# A nanobody against the putative monooxygenase ydhR

A glutamate projects from a helix of ydhR, a putative monooxygenase from Pseudonocardia, with leucines and alanines for neighbors. Around it lie a second helix and two loops, which complete the site a nanobody addresses here. All structures and binding effects described below are predicted by computation, and none is measured at the bench.

Target sequence: MAAMQTFVITFRLHDMTDDGYRALRDELAPAFAELPGLLATVWLADAATGTFGGVHLFTDTGAADAFAESRLFRTVVLCPHLADLRVQRFTVDETTTRRTQPGIRIVPTGAITLWPTAGTRSG

Starting nanobody: EVQLVESGGGLVQPGGSLRLSCVGSGRTFSISNMGWYRQAPGQEPEFLARITLLERIDYADSVKGRFTISRDLAKSTVYLQMDYLKPEDTAVYYCNARILATGTDAWGQGTQVTVSS

Computed backbone of the complex, before any changes:
């Protein structure tokens, strides 16, 4: 059974400027985008706790396994500037996920859709 | 405070080989883009090779096929293997790190390579 998988990766920053973290994201993002079987990536920020991360959705266990063995993954988990790193992997409950997927496209302001729209976000 | 120290330069005959090393200190070495440059007397500095954080590699046309850049993260070291050396390769060779964590550059002191009979 080829079930969708997701990784939840969180961390805090250590000895890294805000511009440094932006530069790191700019370096990593294209590499994530090129991953075979990556369906979506949501990048996380919580300024109150200084916690950051990403949620990375993969089409099946094979794609998730390949990511876990990748140079990209090793770069993230071994990075000395990503403190308190936590990696969790989940099998996606596809039935419930599909039932909660928005059936609407989204207002351009303040709404976030799963796939690319300019200027859309949710409050 | 990344510091870079080059070594491995020297005198070599045309057609010979040298391997340059650049040892970085500090944890930021693993999150840097690394490169090699050279400067011959009376010439402008020349880009030679770059290896990114994720090990994407880029070479100048003048050295493609003869020079190979690599890195060993465990040893905090970047290498430049130089083969089929020509007298025109005579220069001071510099290692560079673009340190992503701070948005700054670090440079080594340079190592002399002389290709001569």
């Amino acid at each position: 059974m080829a079930a969708m998988q997701t990784f939840v990766i969180t961390f805090r920053l250590h000895d890294m400027t805000d511009d440094g973290y932006r530069a790191l994201r700019d370096e990593l993002a294209p590499a994530f985008a090129e991953l075979p079987g990556l369906l979506a990536t949501v990048w996380l920020a919580d300024a109150a706790t200084g916690t950051f991360g990403g949620v990375h959705l993969f089409t099946d266990t094979g794609a998730a396994d390949a990511f876990a063995e990748s140079r990209l993954f090793r770069t993230v988990v071994l990075c000395p500037h990503l403190a308190d790193l936590r990696v969790q992997r989940f099998t996606v409950d596809e039935t419930t996920t599909r039932r909660t997927q928005p059936g609407i496209r989204i207002v351009p302001t303040g709404a976030i859709t799963l796939w690319p729209t300019a200027g859309t976000r949710s409050g | 405070e990344v510091q870079l120290v080059e070594s491995g330069g020297g005198l070599v005959q045309p057609g010979g080989s040298l391997r340059l090393s650049c040892v970085g200190s500090g944890r930021t070495f693993s999150i840097s883009n690394m490169g090699w440059y050279r400067q011959a007397p009376g010439q402008e500095p020349e880009f030679l090779a770059r290896i990114t954080l994720l090990e994407r590699i880029d070479y100048a046309d003048s050295v493609k096929g003869r020079f190979t850049i690599s890195r060993d993260l465990a040893k905090s070291t970047v290498y430049l293997q130089m083969d089929y050396l020509k007298p025109e390769d005579t220069a001071v060779y510099y290692c560079n790190a673009r340190i992503l964590a701070t948005g700054t550059d670090a440079w080594g002191q340079g190592t002399q390579v002389t290709v001569s009979s």

Numbering is sequential along each chain and follows no antibody scheme. At the outset, the nanobody's Ile31 (CDR1) and Ala101 (CDR3) rest against target His81. In CDR2, Leu53 and Leu54 lie on the helices, while Glu55 and Arg56 form salt bridges with target Arg71 and Glu34. Each variant is compared with the parent sequence, the best design up to that point. Replacements are always in the nanobody.

## 1. Ala101 to His

Replacing Ala101 with His in CDR3 leaves the calculation indifferent, and the parent sequence stays. Both residues touch target His81 and make a backbone-to-backbone hydrogen bond with target Thr17. Histidine adds contact with target Met16 but loses a second bond to Thr17, perhaps an even trade.

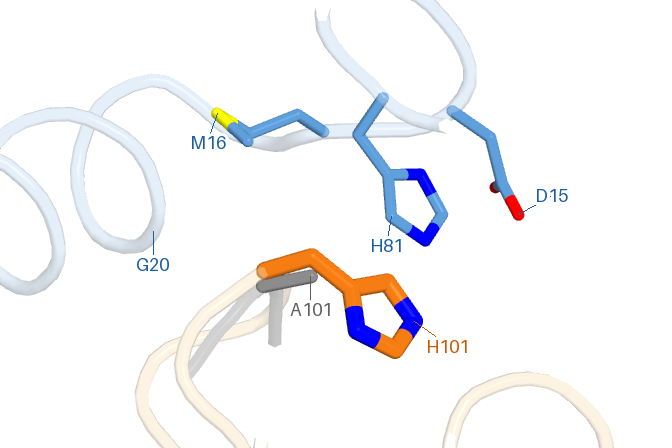
Ala101 to His beside target Asp15, Met16 and His81, with the old side chain gray, the new one orange and target residues blue. Dashes in these pictures mark polar contacts in a single prediction; the description keeps to bonds found in a majority of the models.

## 2. Thr52 to Ser and Leu100 to Lys

Thr52 to Ser in CDR2, combined with Leu100 to Lys in CDR3, is disfavored by the calculation and dropped. Both original residues graze target Glu27, and Leu100 also brushes target Gly20 and Ala23. The variant cannot be placed reliably on the target, so neither replacement can be singled out.

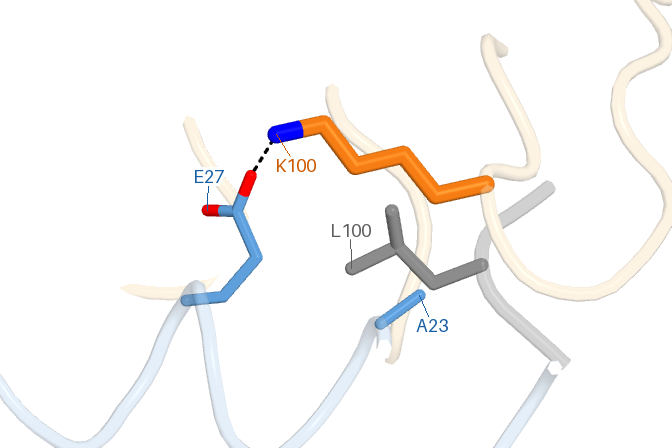
Leu100 to Lys near target Ala23 and Glu27.

## 3. Ser30 to Met

Ser30 to Met in CDR1 is neither favored nor disfavored, and serine remains. Serine only skims target Pro80, whereas methionine reaches target Leu78. The added hydrophobic contact may be too peripheral to matter.

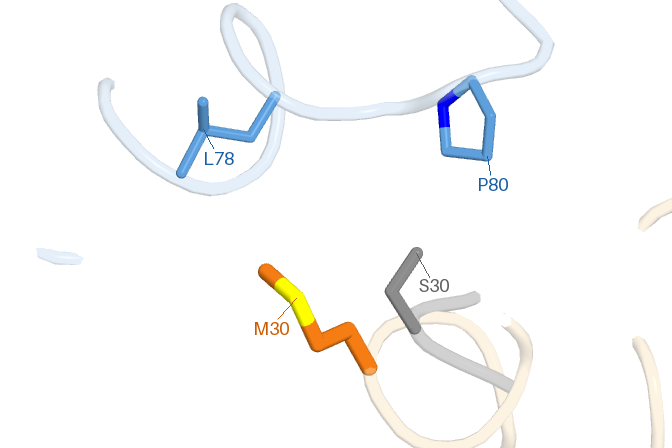
Ser30 to Met near target Leu78 and Pro80.

## 4. Leu54 to Thr

Leu54 to Thr in CDR2 is favored by the calculation and enters the parent sequence. Leucine lies against target Leu28, Leu72 and Thr75. Threonine instead hydrogen-bonds to target Glu27 and touches target Ala31. Elsewhere, the nanobody's Ile31 gains target Pro80 and its Leu53 leaves Thr75. A smaller, polar side chain seems to let the loops settle differently, outweighing the lost hydrophobic contacts.

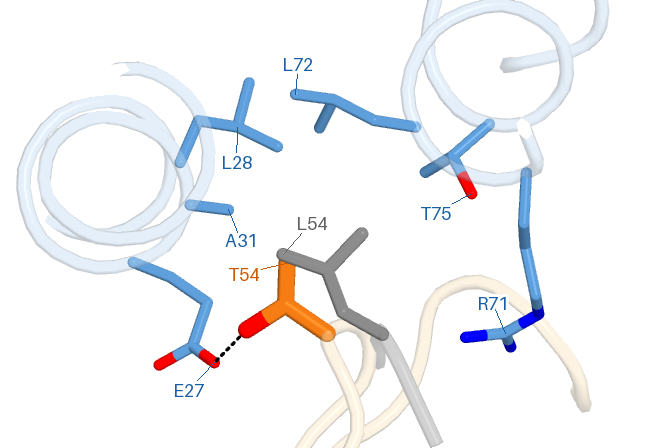
Leu54 to Thr among target Glu27, Leu28, Ala31, Leu72 and Thr75.

## 5. Arg56 to Tyr

The calculation strongly disfavors Arg56 to Tyr in CDR2, and arginine stays. In the current parent sequence, Arg56 forms its salt bridge with target Glu27. A neutral aromatic ring cannot supply that charge pairing, which may be why the variant finds no dependable binding position.

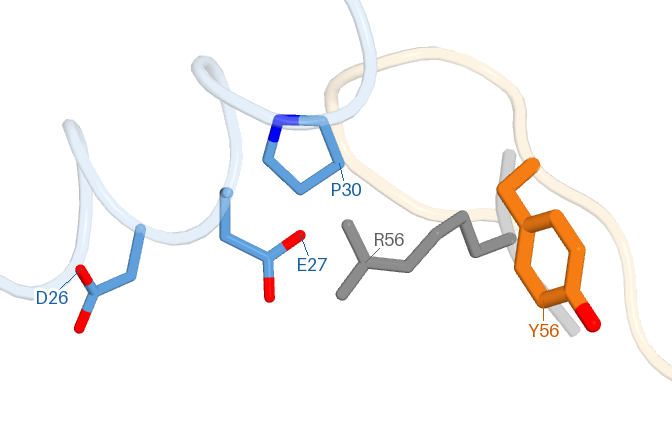
Arg56 to Tyr near target Asp26, Glu27 and Pro30.

## 6. Arg56 to Lys

Arg56 to Lys is disfavored, though less severely, and is set aside. Lysine keeps the positive charge but holds no lasting target contact, and the nanobody's Ile31 loses target Pro80. The bridge to target Glu27 probably depends on arginine's longer reach and its broad, hydrogen-bonding guanidinium group.

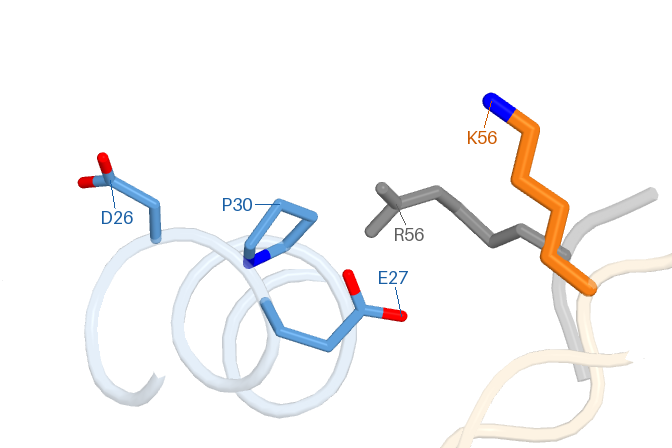
Arg56 to Lys near target Asp26, Glu27 and Pro30.

## 7. Leu53 to Lys and Ala101 to Arg

Together, Leu53 to Lys in CDR2 and Ala101 to Arg in CDR3 are heavily disfavored and are discarded. In the parent sequence, Leu53 rests on target Glu27, and Ala101 fits against target Met16 and His81 while its backbone bonds to target Thr17. The variant has no trustworthy placement. Long, charged side chains may suit these close contacts poorly, but either replacement could be responsible.

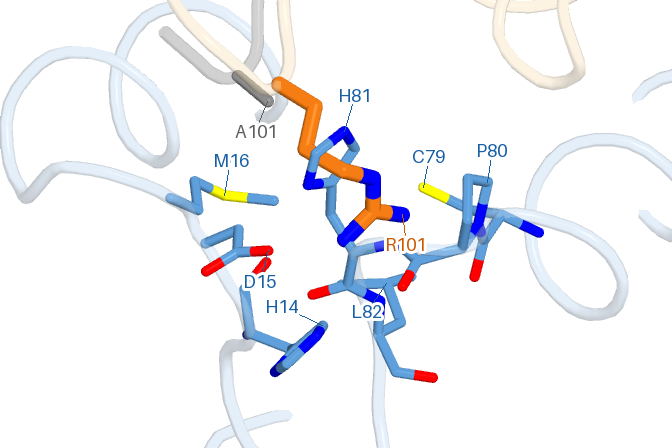
Ala101 to Arg, laid onto the parent sequence's pose, near target Asp15, Met16, Pro80 and His81.

## 8. Gly103 to Asn

The calculation favors Gly103 to Asn in CDR3, and this variant becomes the parent sequence. Glycine makes no persistent contact. Asparagine donates a hydrogen bond to target Asp19 and lies against it and target Ala23, plausibly anchoring the loop to the helix. Meanwhile, the nanobody's Leu53 shifts from target Glu27 to Thr75, and its Ile31 loses target Pro80.

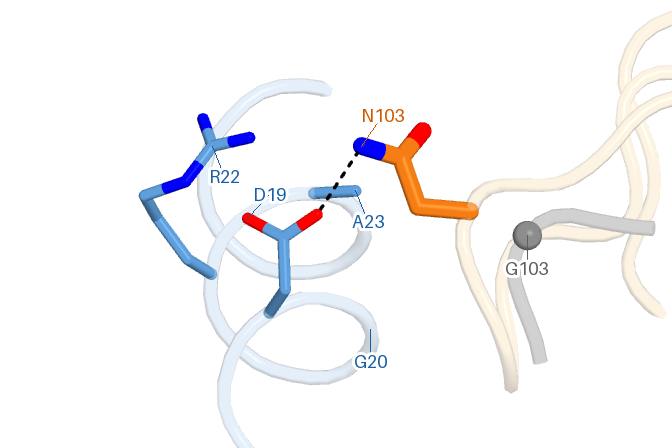
Gly103 to Asn beside target Asp19, Gly20 and Ala23.

## 9. Thr52 to Ser

On its own, Thr52 to Ser makes no appreciable difference and is not adopted. Threonine now sits against target Glu27, which serine scarcely reaches, so the methyl group appears to contribute little. This casts suspicion on Lys100 in variant 2, although the parent sequence has since changed.

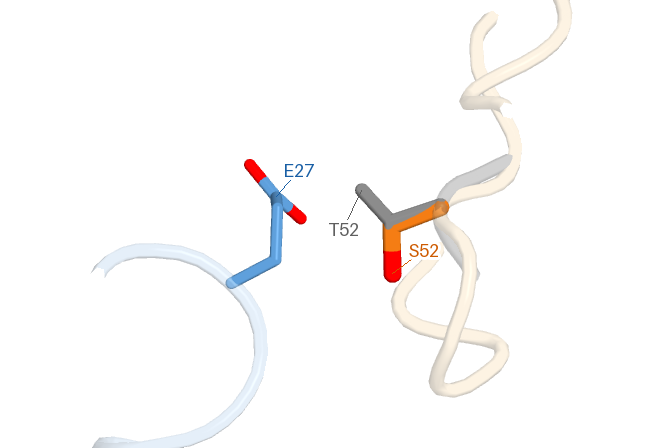
Thr52 to Ser beside target Glu27.

## 10. Arg27 to Asn and Leu100 to His

Pairing Arg27 to Asn in CDR1 with Leu100 to His in CDR3 is disfavored, so the parent sequence stands. The nanobody's Arg27 forms a salt bridge with target Asp15 and a hydrogen bond with target His14, and asparagine keeps neither. Histidine preserves leucine's contact with target Glu27 and adds target Ala23, while the nanobody's Leu53 regains Glu27. The lost arginine contacts are the likelier cause, though the two replacements are not separated.

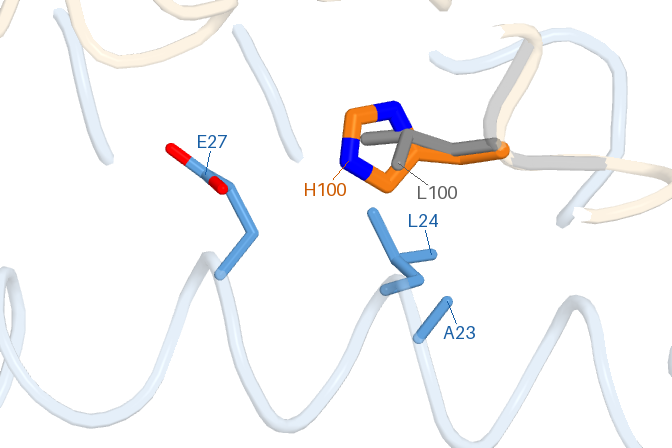
Leu100 to His near target Ala23, Leu24 and Glu27.

## 11. Thr52 to Arg and Thr102 to Tyr

Thr52 to Arg in CDR2 with Thr102 to Tyr in CDR3 is favored, and both are carried forward. Arg52 turns a simple contact with target Glu27 into a salt bridge. Where Thr102 only brushes target Thr17 and Gly20, tyrosine lies against target Asp15 and hydrogen-bonds to it. Each gives a carboxylate a complementary partner, and either or both may account for the gain.

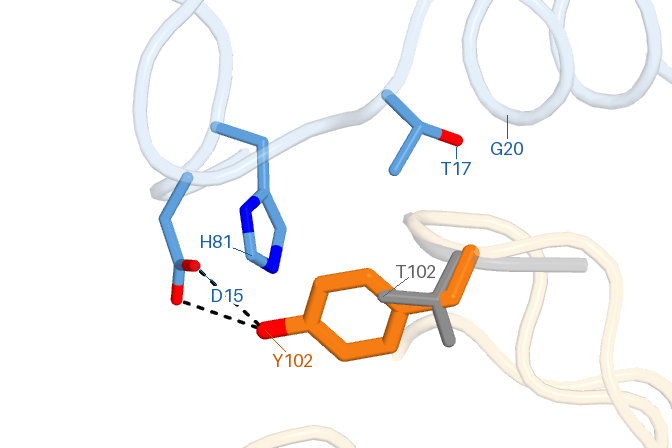
Thr102 to Tyr near target Asp15, Thr17, Gly20 and His81.

## 12. Leu53 to Pro

Leu53 to Pro in CDR2 is disfavored by a wide margin, and leucine is retained. Its packing against target Thr75 gives way to a backbone hydrogen bond with that residue, and the nanobody's Leu100 gains target Leu24. These contacts hardly explain so large a loss. Proline may constrain the loop while covering less of the target surface.

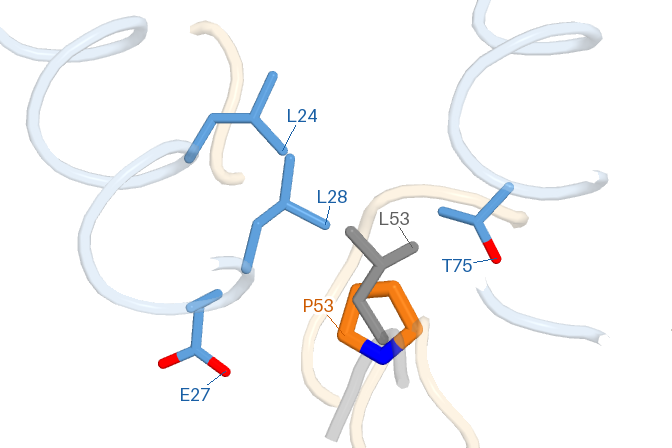
Leu53 to Pro among target Leu24, Glu27, Leu28 and Thr75.

## 13. Thr28 to Leu and Arg52 to Lys

The calculation disfavors Thr28 to Leu in CDR1 together with Arg52 to Lys in CDR2, and neither is kept. Leucine makes fuller contact with target His81 than threonine does, but lysine loses the salt bridge and merely grazes target Glu27. The pairing prevents firm attribution, yet it echoes variant 6, where lysine also fails to hold this carboxylate.

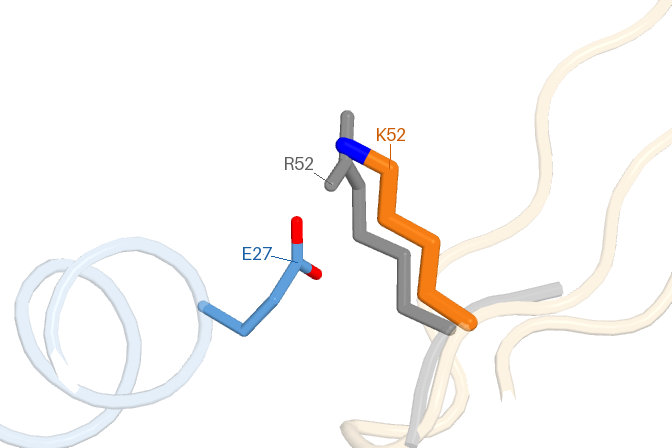
Arg52 to Lys beside target Glu27.

## 14. Arg56 to Lys

In the present parent sequence, Arg56 to Lys comes out about even, and arginine remains. Neither side chain holds a steady target contact, and the nanobody's Thr28 gains target His81. With Arg52 now bridging to target Glu27, position 56 has no salt bridge to lose, which probably explains the contrast with variant 6.

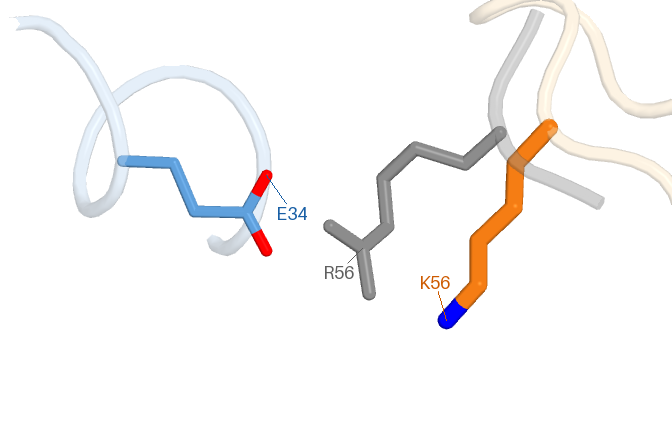
Arg56 to Lys near target Glu34.

## 15. Ser32 to Asn

Ser32 to Asn in CDR1 is favored by the calculation and joins the parent sequence. Neither residue keeps a contact with the target. However, the nanobody's Arg27 regains its salt bridge with target Asp15, and the ring of its Tyr102 shifts from Asp15 to target Thr17. The benefit is presumably indirect, perhaps through the shape of CDR1.

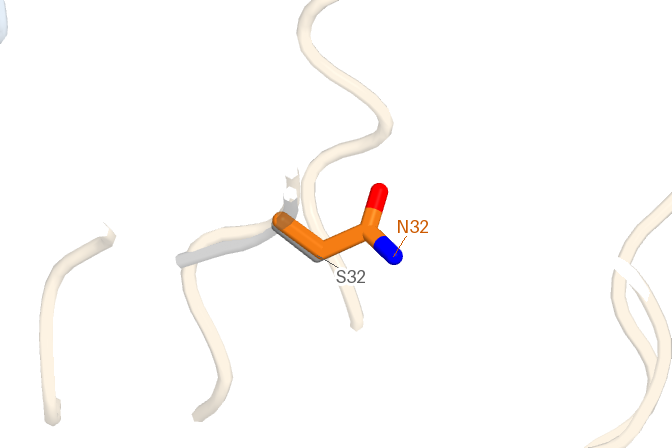
Ser32 to Asn, with no target residue close enough to be drawn.

## 16. Asn33 to Gln

Lengthening Asn33 to Gln in CDR1 is disfavored, and asparagine stays. It nestles against target Glu27 and hydrogen-bonds to it, whereas glutamine makes only glancing contact. The nanobody's Arg52 gains packing on Glu27, apparently without compensating. One extra methylene seems to put the same amide out of register.

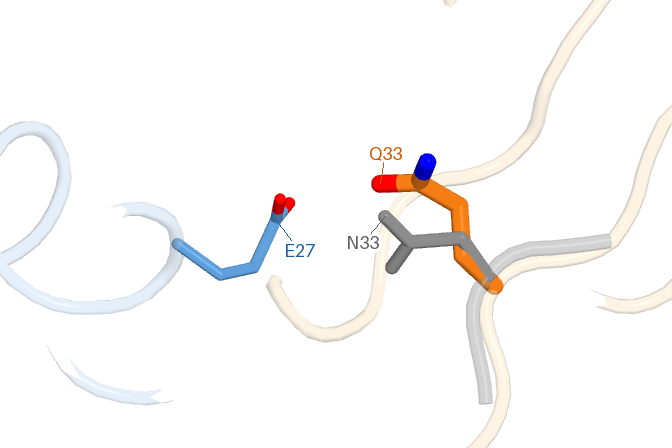
Asn33 to Gln beside target Glu27.

## The resulting nanobody

Variant 15 is the best overall, carrying Ser32 to Asn, Thr52 to Arg, Leu54 to Thr, Thr102 to Tyr and Gly103 to Asn. The calculation favors it greatly over the starting design, though confidence in its predicted interface is only moderate.

Final nanobody: EVQLVESGGGLVQPGGSLRLSCVGSGRTFSINNMGWYRQAPGQEPEFLARIRLTERIDYADSVKGRFTISRDLAKSTVYLQMDYLKPEDTAVYYCNARILAYNTDAWGQGTQVTVSS

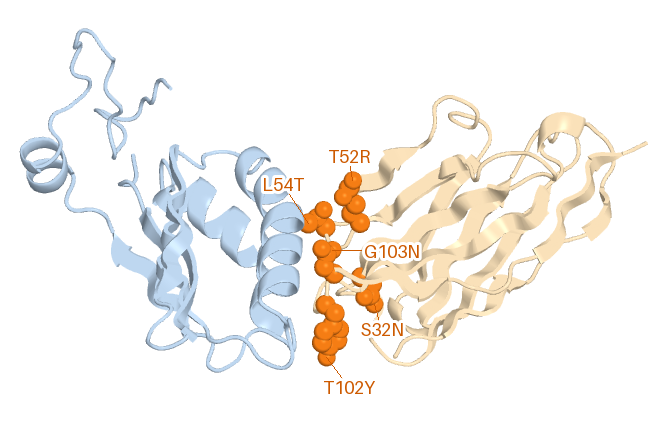
The whole final complex, with the target pale blue, the nanobody pale orange and side chains that differ from the start as orange spheres.

## What the target wants from a binder

The predictions favor surrounding target Glu27 with partners of the right reach: arginine at nanobody position 52 for a salt bridge, asparagine at 33 for a hydrogen bond, and leucine at 100 for packing. Target Asp15 pairs with the nanobody's Arg27 and Tyr102, target Asp19 with its Asn103, and target Arg71 with its Glu55.

Around these polar anchors, the preferred design places Leu53 on target Thr75, a small Thr54 on target Ala31, and Ile31 and Ala101 against target His81, with the backbone of Ala101 bonded to target Thr17. Asparagine is favored at nanobody position 32, away from direct contact.

The calculation argues against proline at 53, glutamine at 33, and giving up an arginine that bridges to Glu27, even for lysine. Positive charge at 53, 100 or 101 is suspect, though tested only in paired replacements. Extra bulk alone, as with Met30 or His101, brings no predicted gain.